# Changes to an antibody Fv against tryptophanase

The target was tryptophanase from Mycobacteriaceae.

Target sequence: MASASMTKVTESQLAWELADRVGARLSHEDRTAVFVDLGCGDFLSAIHRILHIVVQNQHRLPAMSLERLHIWSRIYGREPEYAPLLARVKKAPPR

Starting Fv, numbered sequentially along each chain: VH: EVQLVESGGGLVQPGRSLRLSCTTSGFTFSNYQISWFRQAPGKGLEWVGFIGLKVSGGTAEYAAFVKGRFTISRDDSRSIAYLQMTSLKPEDTAVYYCSRLESLLGIFDYWGQGTLVTVSS VL: DILMTQTPLSLSVTPGQPASISCKSSQSLLDGGNDNDLYWYLQKPGQSPQLLIYEASNRASGVPERFSGSGSGTDFTLKIRRVEAEDVGVYYCMQLYDYPITFGQGTKVEIK

Predicted starting complex, target first:
């Protein structure tokens, strides 16, 4: 049971959602680092790490995940830092 | 002062189309998801669907009863959300509301006054 | 879809007496952040819905202390300690755990 709420946007829920969506595509080393961040409750670090991996490796994210990332960046006051990075994220086709 | 005002309701024949508008002011429209709800006369509230942020590619979800017939869209330059309804049926008769979602707490904190759609032959 | 069941559907209360409304969901509404994604709205006669309680137990801004929410998982309760005339209307529970967003049937509260 790995479902995060798809309607609310909190930093912890977003971090777990992203880890779930990209986890199988991460190297063993990257996945370990992400889950250490999550286990320590360092959700910003987890999101930061995942986003850089996603952009660097050109992984696609669902449109809903990208929307939640944009909402997160505004709510948590991080938009100047992350808006350029989010613009580079490739969008997965709708299912 | 945050405001949402629905408009465009009226009497229409079954099978016809109608577009509702949700005109907003007092907040940064582009930062909010907008949901549509409806309430048939004497009945309970029902979620119709939502339109997500334009920056995210305009995600949308719909309740099963309306998917395929209704389309929710937004015009951020005018701060307006739309509910385009097609193939209207008598059971679509309702007061239609729009509301914005405050995503941190999951709150629909401001609602319009509603606009009545009556589908009757 | 998550089914939301309210009881009772109608409630007639003498002013100053307590009222209690139950809401049950067909699956747990407890999210990964340990919050219950359950909300209570009041629709007064002729008005749009207004938020009373968010995340099961938190009163929204401006909501009187006589309103309280409780419960977790699948079973939730809204209580009005002493009903006032302005409390008449229809009370809805709503889940925001997953799409589609769904409501209970509503509980109409009237004054005797």
């Amino acid at each position: 049971m790995a479902s995060a709420s798809m309607t609310k946007v909190t930093e912890s829920q977003l971090a777990w959602e992203l880890a779930d969506r990209v986890g199988a595509r991460l190297s063993h080393e990257d996945r370990t680092a992400v889950f250490v961040d999550l286990g320590c409750g360092d959700f910003l670090s987890a999101i930061h790490r995942i986003l850089h991996i996603v952009v660097q490796n050109q992984h696609r994210l669902p449109a809903m995940s990208l929307e939640r990332l944009h909402i997160w960046s505004r709510i948590y006051g991080r938009e100047p830092e992350y808006a350029p990075l989010l613009a580079r994220v490739k969008k997965a086709p709708p299912r | 002062e945050v405001q949402l005002v629905e408009s465009g309701g009226g009497l229409v024949q079954p099978g016809r189309s109608l577009r509702l508008s949700c005109t907003t002011s007092g907040f940064t429209f582009s930062n909010y998801q907008i949901s549509w709800f409806r309430q048939a006369p004497g009945k309970g509230l029902e979620w119709v669907g939502f339109i997500g942020l334009k920056v995210s590619g305009g995600t949308a979800e719909y309740a099963a009863f309306v998917k395929g017939r209704f389309t929710i869209s937004r015009d951020d330059s005018r701060s307006i959300a739309y509910l385009q309804m097609t193939s209207l049926k008598p059971e679509d008769t309702a007061v239609y509301y729009c509301s914005r979602l405050e995503s941190l707490l999951g709150i629909f904190d401001y609602w319009g006054q509603g606009t009545l759609v009556t589908v009757s032959s | 879809d998550i089914l939301m069941t309210q009881t009772p559907l109608s409630l007639s209360v003498t002013p100053g007496q307590p009222a209690s409304i139950s809401c049950k969901s067909s699956q747990s509404l407890l999210d990964g952040g340990n919050d219950n994604d359950l909300y209570w709205y009041l629709q007064k006669p002729g008005q749009s819905p207004q938020l009373l309680i968010y995340e099961a137990s938190n009163r929204a801004s401006g909501v009187p202390e006589r309103f309280s929410g409780s419960g977790s998982g699948t079973d939730f309760t809204l209580k009005i300690r002493r009903v006032e005339a302005e409390d008449v209307g229809v009370y809805y529970c709503m889940q925001l755990y997953d799409y589609p967003i769904t409501f209970g049937q509503g509980t109409k509260v009237e004054i005797k």

All structures, and all verdicts on whether a change helped, hurt or left binding alone, came from computation rather than measurement.

## 1. VH G52→N and VH L105→F

The first step paired VH G52→N in CDR-H2 with VH L105→F in CDR-H3. The glycine had only grazed target E67, and the leucine target K8. The pair scored far below the starting design and was dropped. No reliable pose emerged, so there were no new contacts to interpret. Either larger side chain may have lacked room.

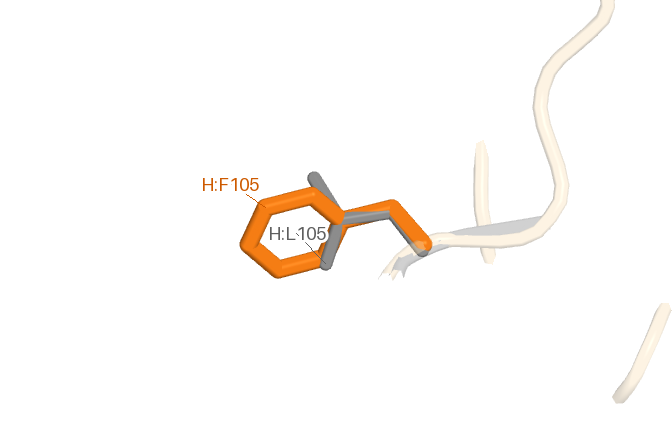
VH L105→F overlaid on the earlier pose, with the old side chain gray and the new one orange; target residues, blue in close-ups, are too distant to appear here. Here and below, any dashes link polar atoms that lie close in one sampled model; only those that persist from model to model count as bonds in the text.

## 2. VL L96→G

VL L96→G removed a CDR-L3 side chain that had rested against target T7, at a position whose backbone also hydrogen-bonded to that residue. Predicted binding was stronger, and the variant became the current lead. The glycine kept that bond and added backbone-to-backbone hydrogen bonds with target M6 and T7. VH L101 now touched target T7, VL Y99 traded its contact there for a bond to the target M6 backbone, and VH L104 lost touch with target Y76. Removing the leucine probably let the two main chains approach closely enough to pair.

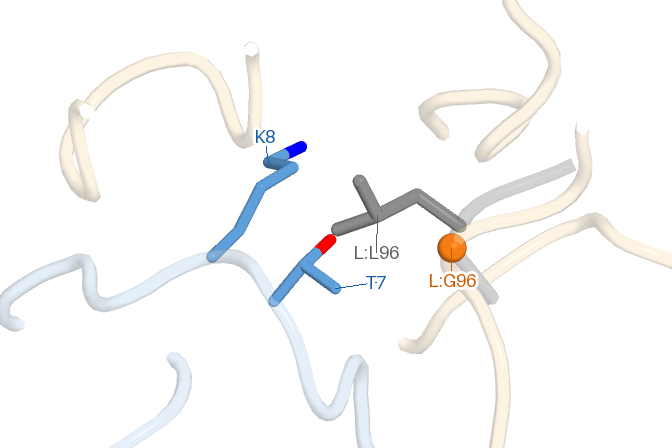
VL L96→G with target T7 and K8.

## 3. VL G33→D

In CDR-L1, VL G33→D replaced a glycine that had scarcely reached target Q13. The change was predicted to be beneficial and was carried forward. The aspartate hydrogen-bonded to target T10, S12 and Q13 and lay against Q13. A carboxylate suits such hydroxyl and amide donors, which likely outweighed the loss of the bonds from VL G96 and VL Y99 to the target M6 backbone.

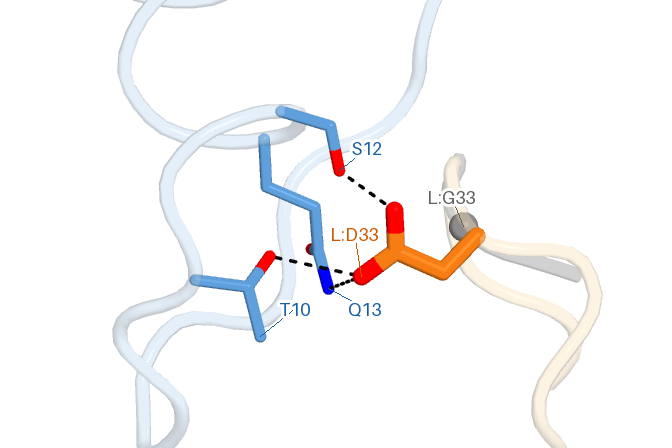
VL G33→D beside target T10, S12 and Q13.

## 4. VH G52→E and VL D31→E

This step combined VH G52→E, at the glycine near target E67, with VL D31→E. The aspartate had formed a salt bridge with target K8 and had both hydrogen-bonded to and leaned on target Q13. Predicted binding was much weaker, so the current lead stood. The variant could not be placed on the target with confidence. VH G52 was also replaced in step 1, suggesting that it had no room for a side chain, although the longer acid at VL 31 could also have been responsible.

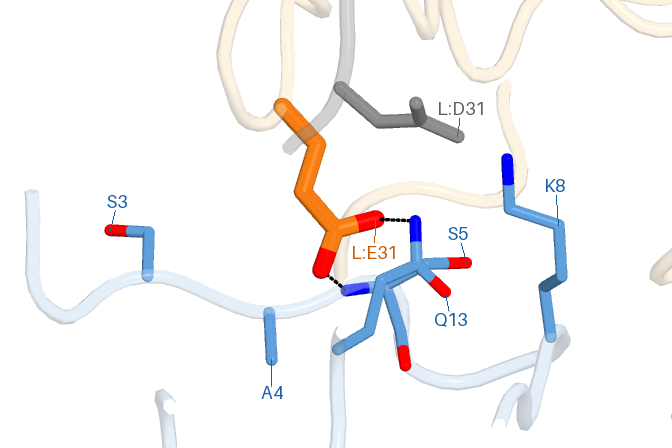
VL D31→E with target S3, A4, S5, K8 and Q13.

## 5. VH N31→Y and VH L105→H

VH N31→Y altered a CDR-H1 residue lying against target R74, while VH L105→H altered the leucine at the fringe of target K8. Together they scored above the current lead, and both were kept. The tyrosine still lay against target R74, and the histidine remained marginal. Elsewhere, VL D33 gained packing with target T10, and VL Y97 with target S5. An aromatic ring may have offered the arginine a broader surface, but neither change was tested alone.

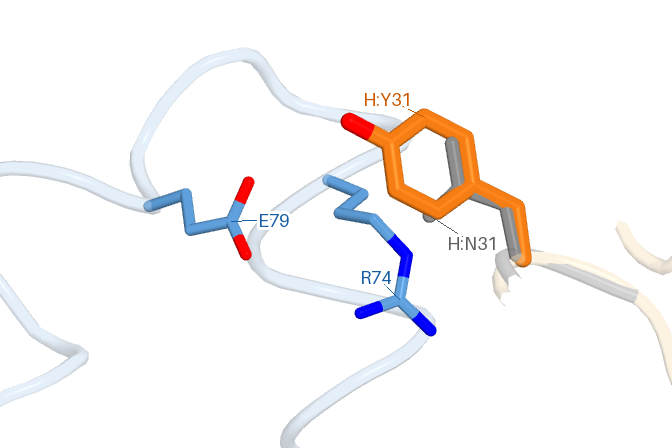
VH N31→Y near target R74 and E79.

## 6. VL G32→A

VL G32→A added a methyl group to a CDR-L1 glycine whose backbone had hydrogen-bonded to that of target S3. This was predicted to weaken binding and was not kept. The alanine touched target Q13, but the backbone bond was gone. The loop may have fitted best with glycine, which can adopt backbone angles that are costly for other residues.

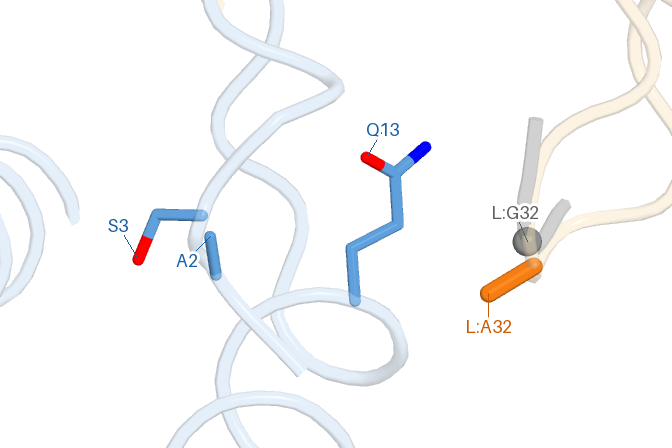
VL G32→A with target A2, S3 and Q13.

## 7. VL Y99→V

VL Y99→V shrank a CDR-L3 side chain that by this stage covered target M6 and T7. The variant scored below the current lead and was set aside. Valine reached only target M6, and VH T59 lost its packing with target A63 and M64 and its hydrogen bond to target E67. The ring's reach may therefore have helped to seat the whole Fv.

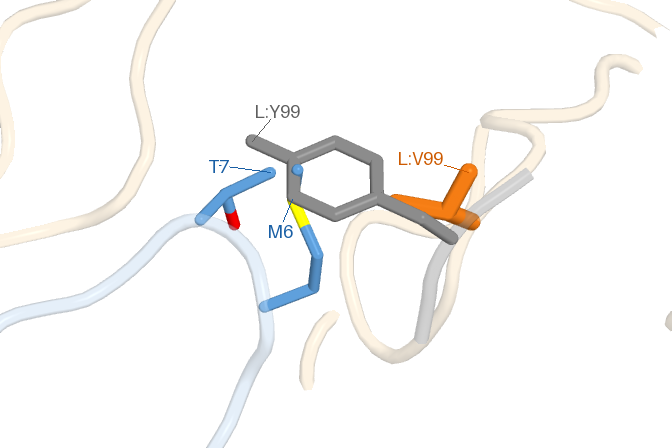
VL Y99→V next to target M6 and T7.

## 8. VH S103→H and VL G32→I

VH S103→H in CDR-H3 came together with VL G32→I. The serine had packed against target V9 and paired with its backbone, while the glycine had paired with the backbone of target S3. The combination was predicted to be harmful, and neither change was adopted.

Both backbone bonds survived. The histidine also reached target I71, the isoleucine touched target S3, A4, Q13 and W16, and VL Y97 bonded to the target S3 backbone. However, VH L101, VH L104 and VL D33 lost their packing with target T7, I75 and T10, respectively. The added bulk may have displaced better contacts. A preference for glycine at VL 32 would also fit step 6, though the histidine's share remained unknown.

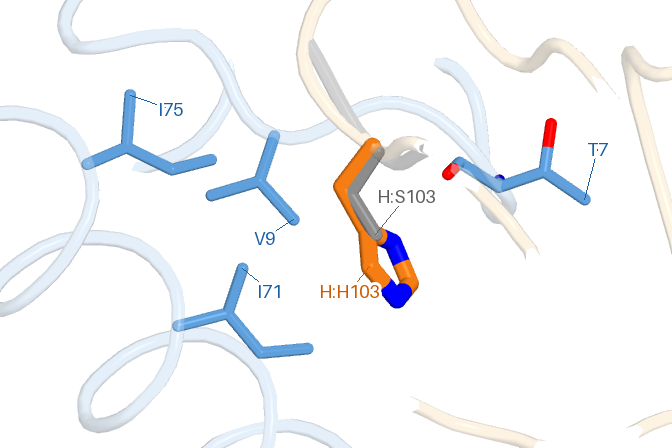
VH S103→H among target T7, V9, I71 and I75.

## 9. VL D37→W

VL D37→W replaced a CDR-L1 aspartate that had hydrogen-bonded to target S5 and formed a salt bridge with target K8. It was predicted to be strongly deleterious and was discarded. Tryptophan packed against target M6, K8 and Q13 but made neither polar interaction. Also lost were the VL D31 salt bridge to target K8, the VL G32 bond to target S3 and the VH S103 packing with target V9. The large neutral ring probably disrupted the acidic cluster around the lysine.

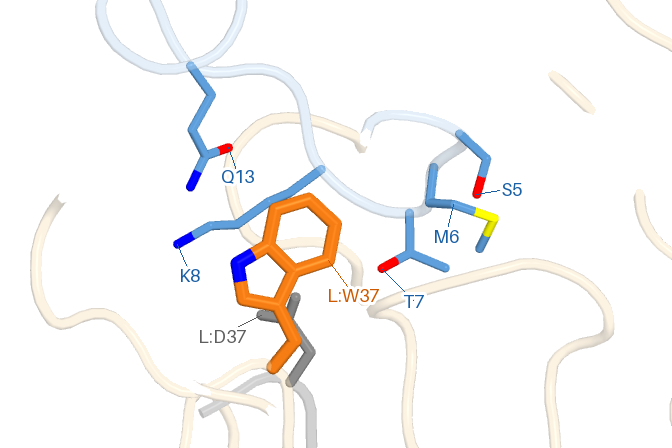
VL D37→W with target S5, M6, T7, K8 and Q13.

## 10. VH L53→E

VH L53→E put a charge in CDR-H2, where the leucine had rested on target E67 and I71 and bonded to E67 through its backbone. Predicted binding was far weaker, and the leucine stayed. The glutamate preserved those contacts and gained a salt bridge with target R74, but its charge sat close to that of target E67. Repulsion, along with the cost of placing a carboxylate against a nonpolar isoleucine, likely exceeded the gain.

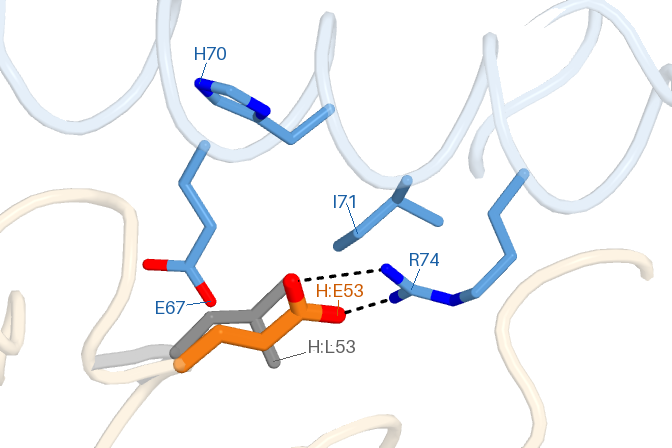
VH L53→E facing target E67, H70, I71 and R74.

## 11. VH L104→E

VH L104→E changed a CDR-H3 leucine that had touched target I75. The change was predicted to be neutral, and the current lead was retained. Glutamate touched the same residue. Its methylene groups may have supplied that packing while the carboxylate stayed in solvent.

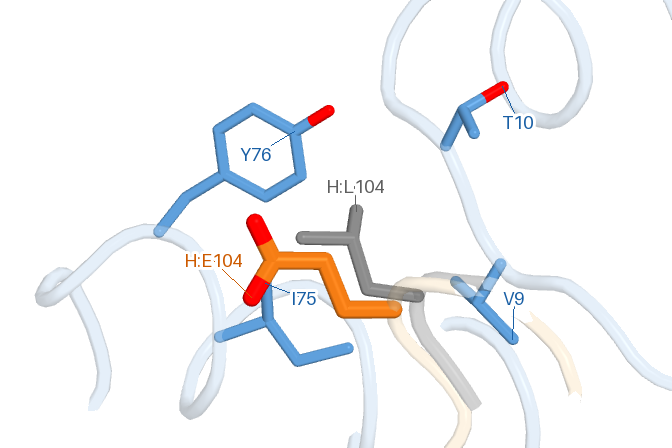
VH L104→E with target V9, T10, I75 and Y76.

## 12. VH G106→D

VH G106→D gave a side chain to a CDR-H3 glycine that had only brushed target T7 and K8. The variant scored far below the current lead and was rejected. With no dependable pose, the contacts could not explain why. Aspartate may have crowded the target or distorted the loop, despite the positive charge nearby.

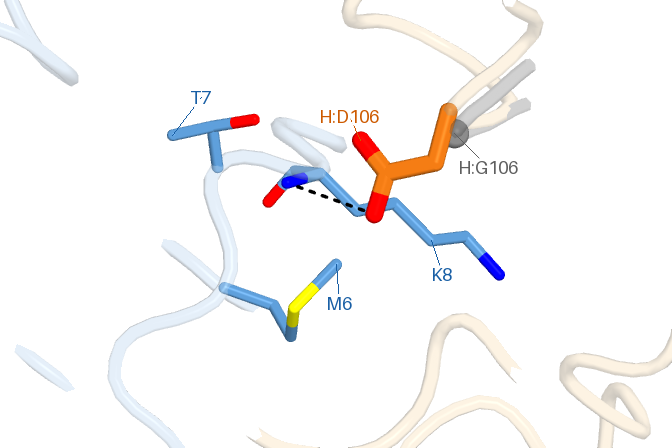
VH G106→D near target M6, T7 and K8.

## 13. VL L30→M

VL L30→M exchanged a CDR-L1 leucine that had no consistent contact with the target. Predicted binding was about the same, and the change was not carried forward. Methionine likewise made no lasting contact, although VH S56 gained a hydrogen bond to the target E67 backbone. Swapping similar nonpolar residues outside the contact surface presumably mattered little.

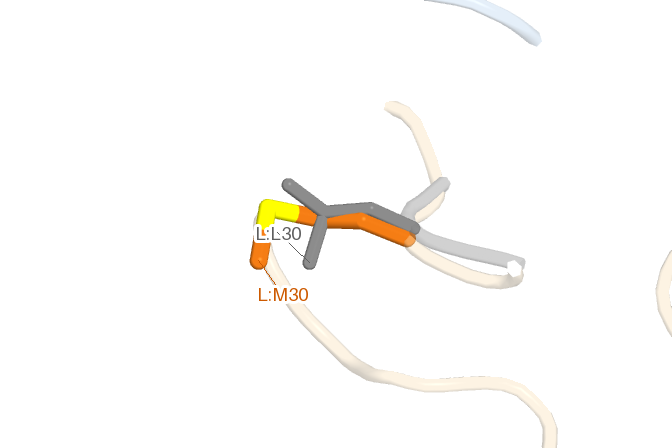
VL L30→M, with no target residue near enough to be drawn.

## 14. VH Y31→W

VH Y31→W enlarged the ring lying against target R74. It was predicted to be harmless but no improvement, so the tyrosine remained. Tryptophan met the same arginine, suggesting that either aromatic face was sufficient.

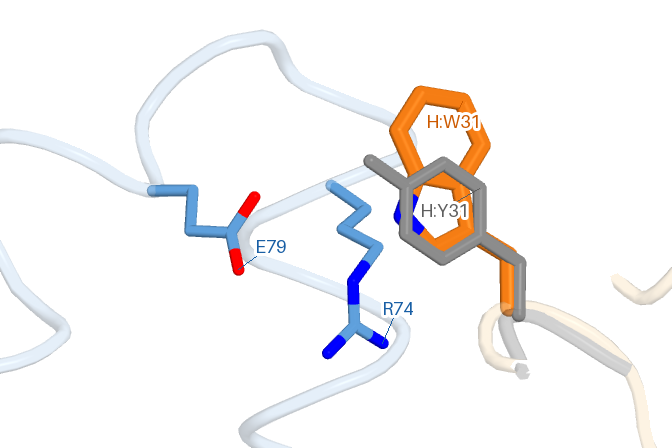
VH Y31→W beside target R74 and E79.

## 15. VL D31→Y

VL D31→Y replaced the aspartate that had paired with the charge of target K8 and hydrogen-bonded to target Q13. This was predicted to weaken binding greatly, and the current lead was unchanged. Tyrosine packed against target S5 and Q13 without either polar interaction. VL G32, VL D33 and VH T59 lost hydrogen bonds to target S3, T10 and E67, respectively. VL G96 and VL Y99 regained bonds to the target M6 backbone, and VL E55 packed against target K8, but these apparently could not compensate. A need for a short acid here would also be consistent with step 4.

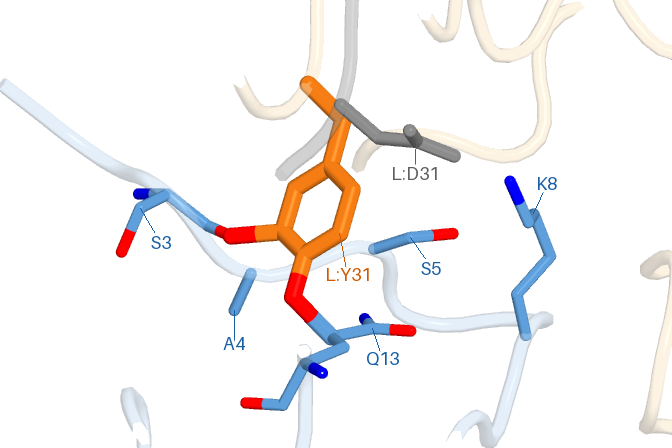
VL D31→Y with target S3, A4, S5, K8 and Q13.

## The best design and what the predictions favored

The best design was the lead from step 5, carrying VL L96→G, VL G33→D, VH N31→Y and VH L105→H. It scored far above the starting Fv, and its interface was predicted with confidence.

Final sequence: VH: EVQLVESGGGLVQPGRSLRLSCTTSGFTFSYYQISWFRQAPGKGLEWVGFIGLKVSGGTAEYAAFVKGRFTISRDDSRSIAYLQMTSLKPEDTAVYYCSRLESLHGIFDYWGQGTLVTVSS VL: DILMTQTPLSLSVTPGQPASISCKSSQSLLDGDNDNDLYWYLQKPGQSPQLLIYEASNRASGVPERFSGSGSGTDFTLKIRRVEAEDVGVYYCMQGYDYPITFGQGTKVEIK

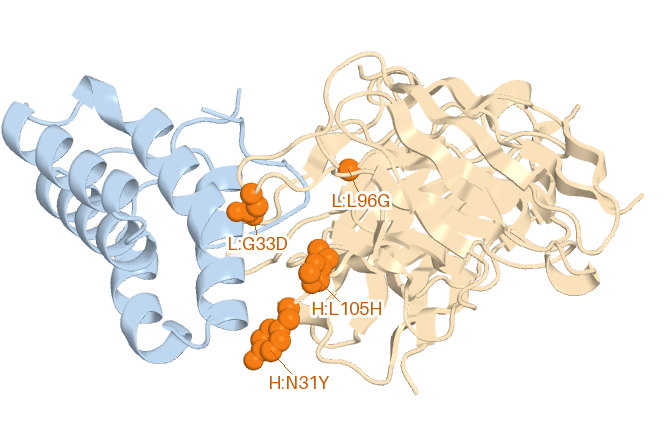
The whole final complex, with the target pale blue, the Fv pale orange and the side chains that differ from the start as orange spheres.

Near the target's N-terminus, the predictions favored acidic side chains: VL D31, D35, D37 and E55 around target K8, and VL D33 facing target T10, S12 and Q13. They also favored close backbone contact, made by VL G32 with target S3, VL G96 with target S5 and T7, VL Y97 with target M6, and VH S103 with target V9. Glycine was preferred at VL 32 and 96, and the ring of VL Y99 was preferred to valine against target M6 and T7.

Along the target helix from A63 to I75, the predictions favored a nonpolar residue at VH 53 and accepted either tyrosine or tryptophan at VH 31. VH Q33 and T59 hydrogen-bonded to target E67, while VH F50 and V55 covered target M64 and H70, though none of these was varied. VH 104 and VL 30 each tolerated the one change tried.

The predictions argued against replacing VL D31 or D37 with aromatics, against an acid at VH 53 beside target E67, and against adding side chains at VH G106 or, less certainly, VH G52. Extra packing did not improve predicted binding when it cost the salt bridges to target K8.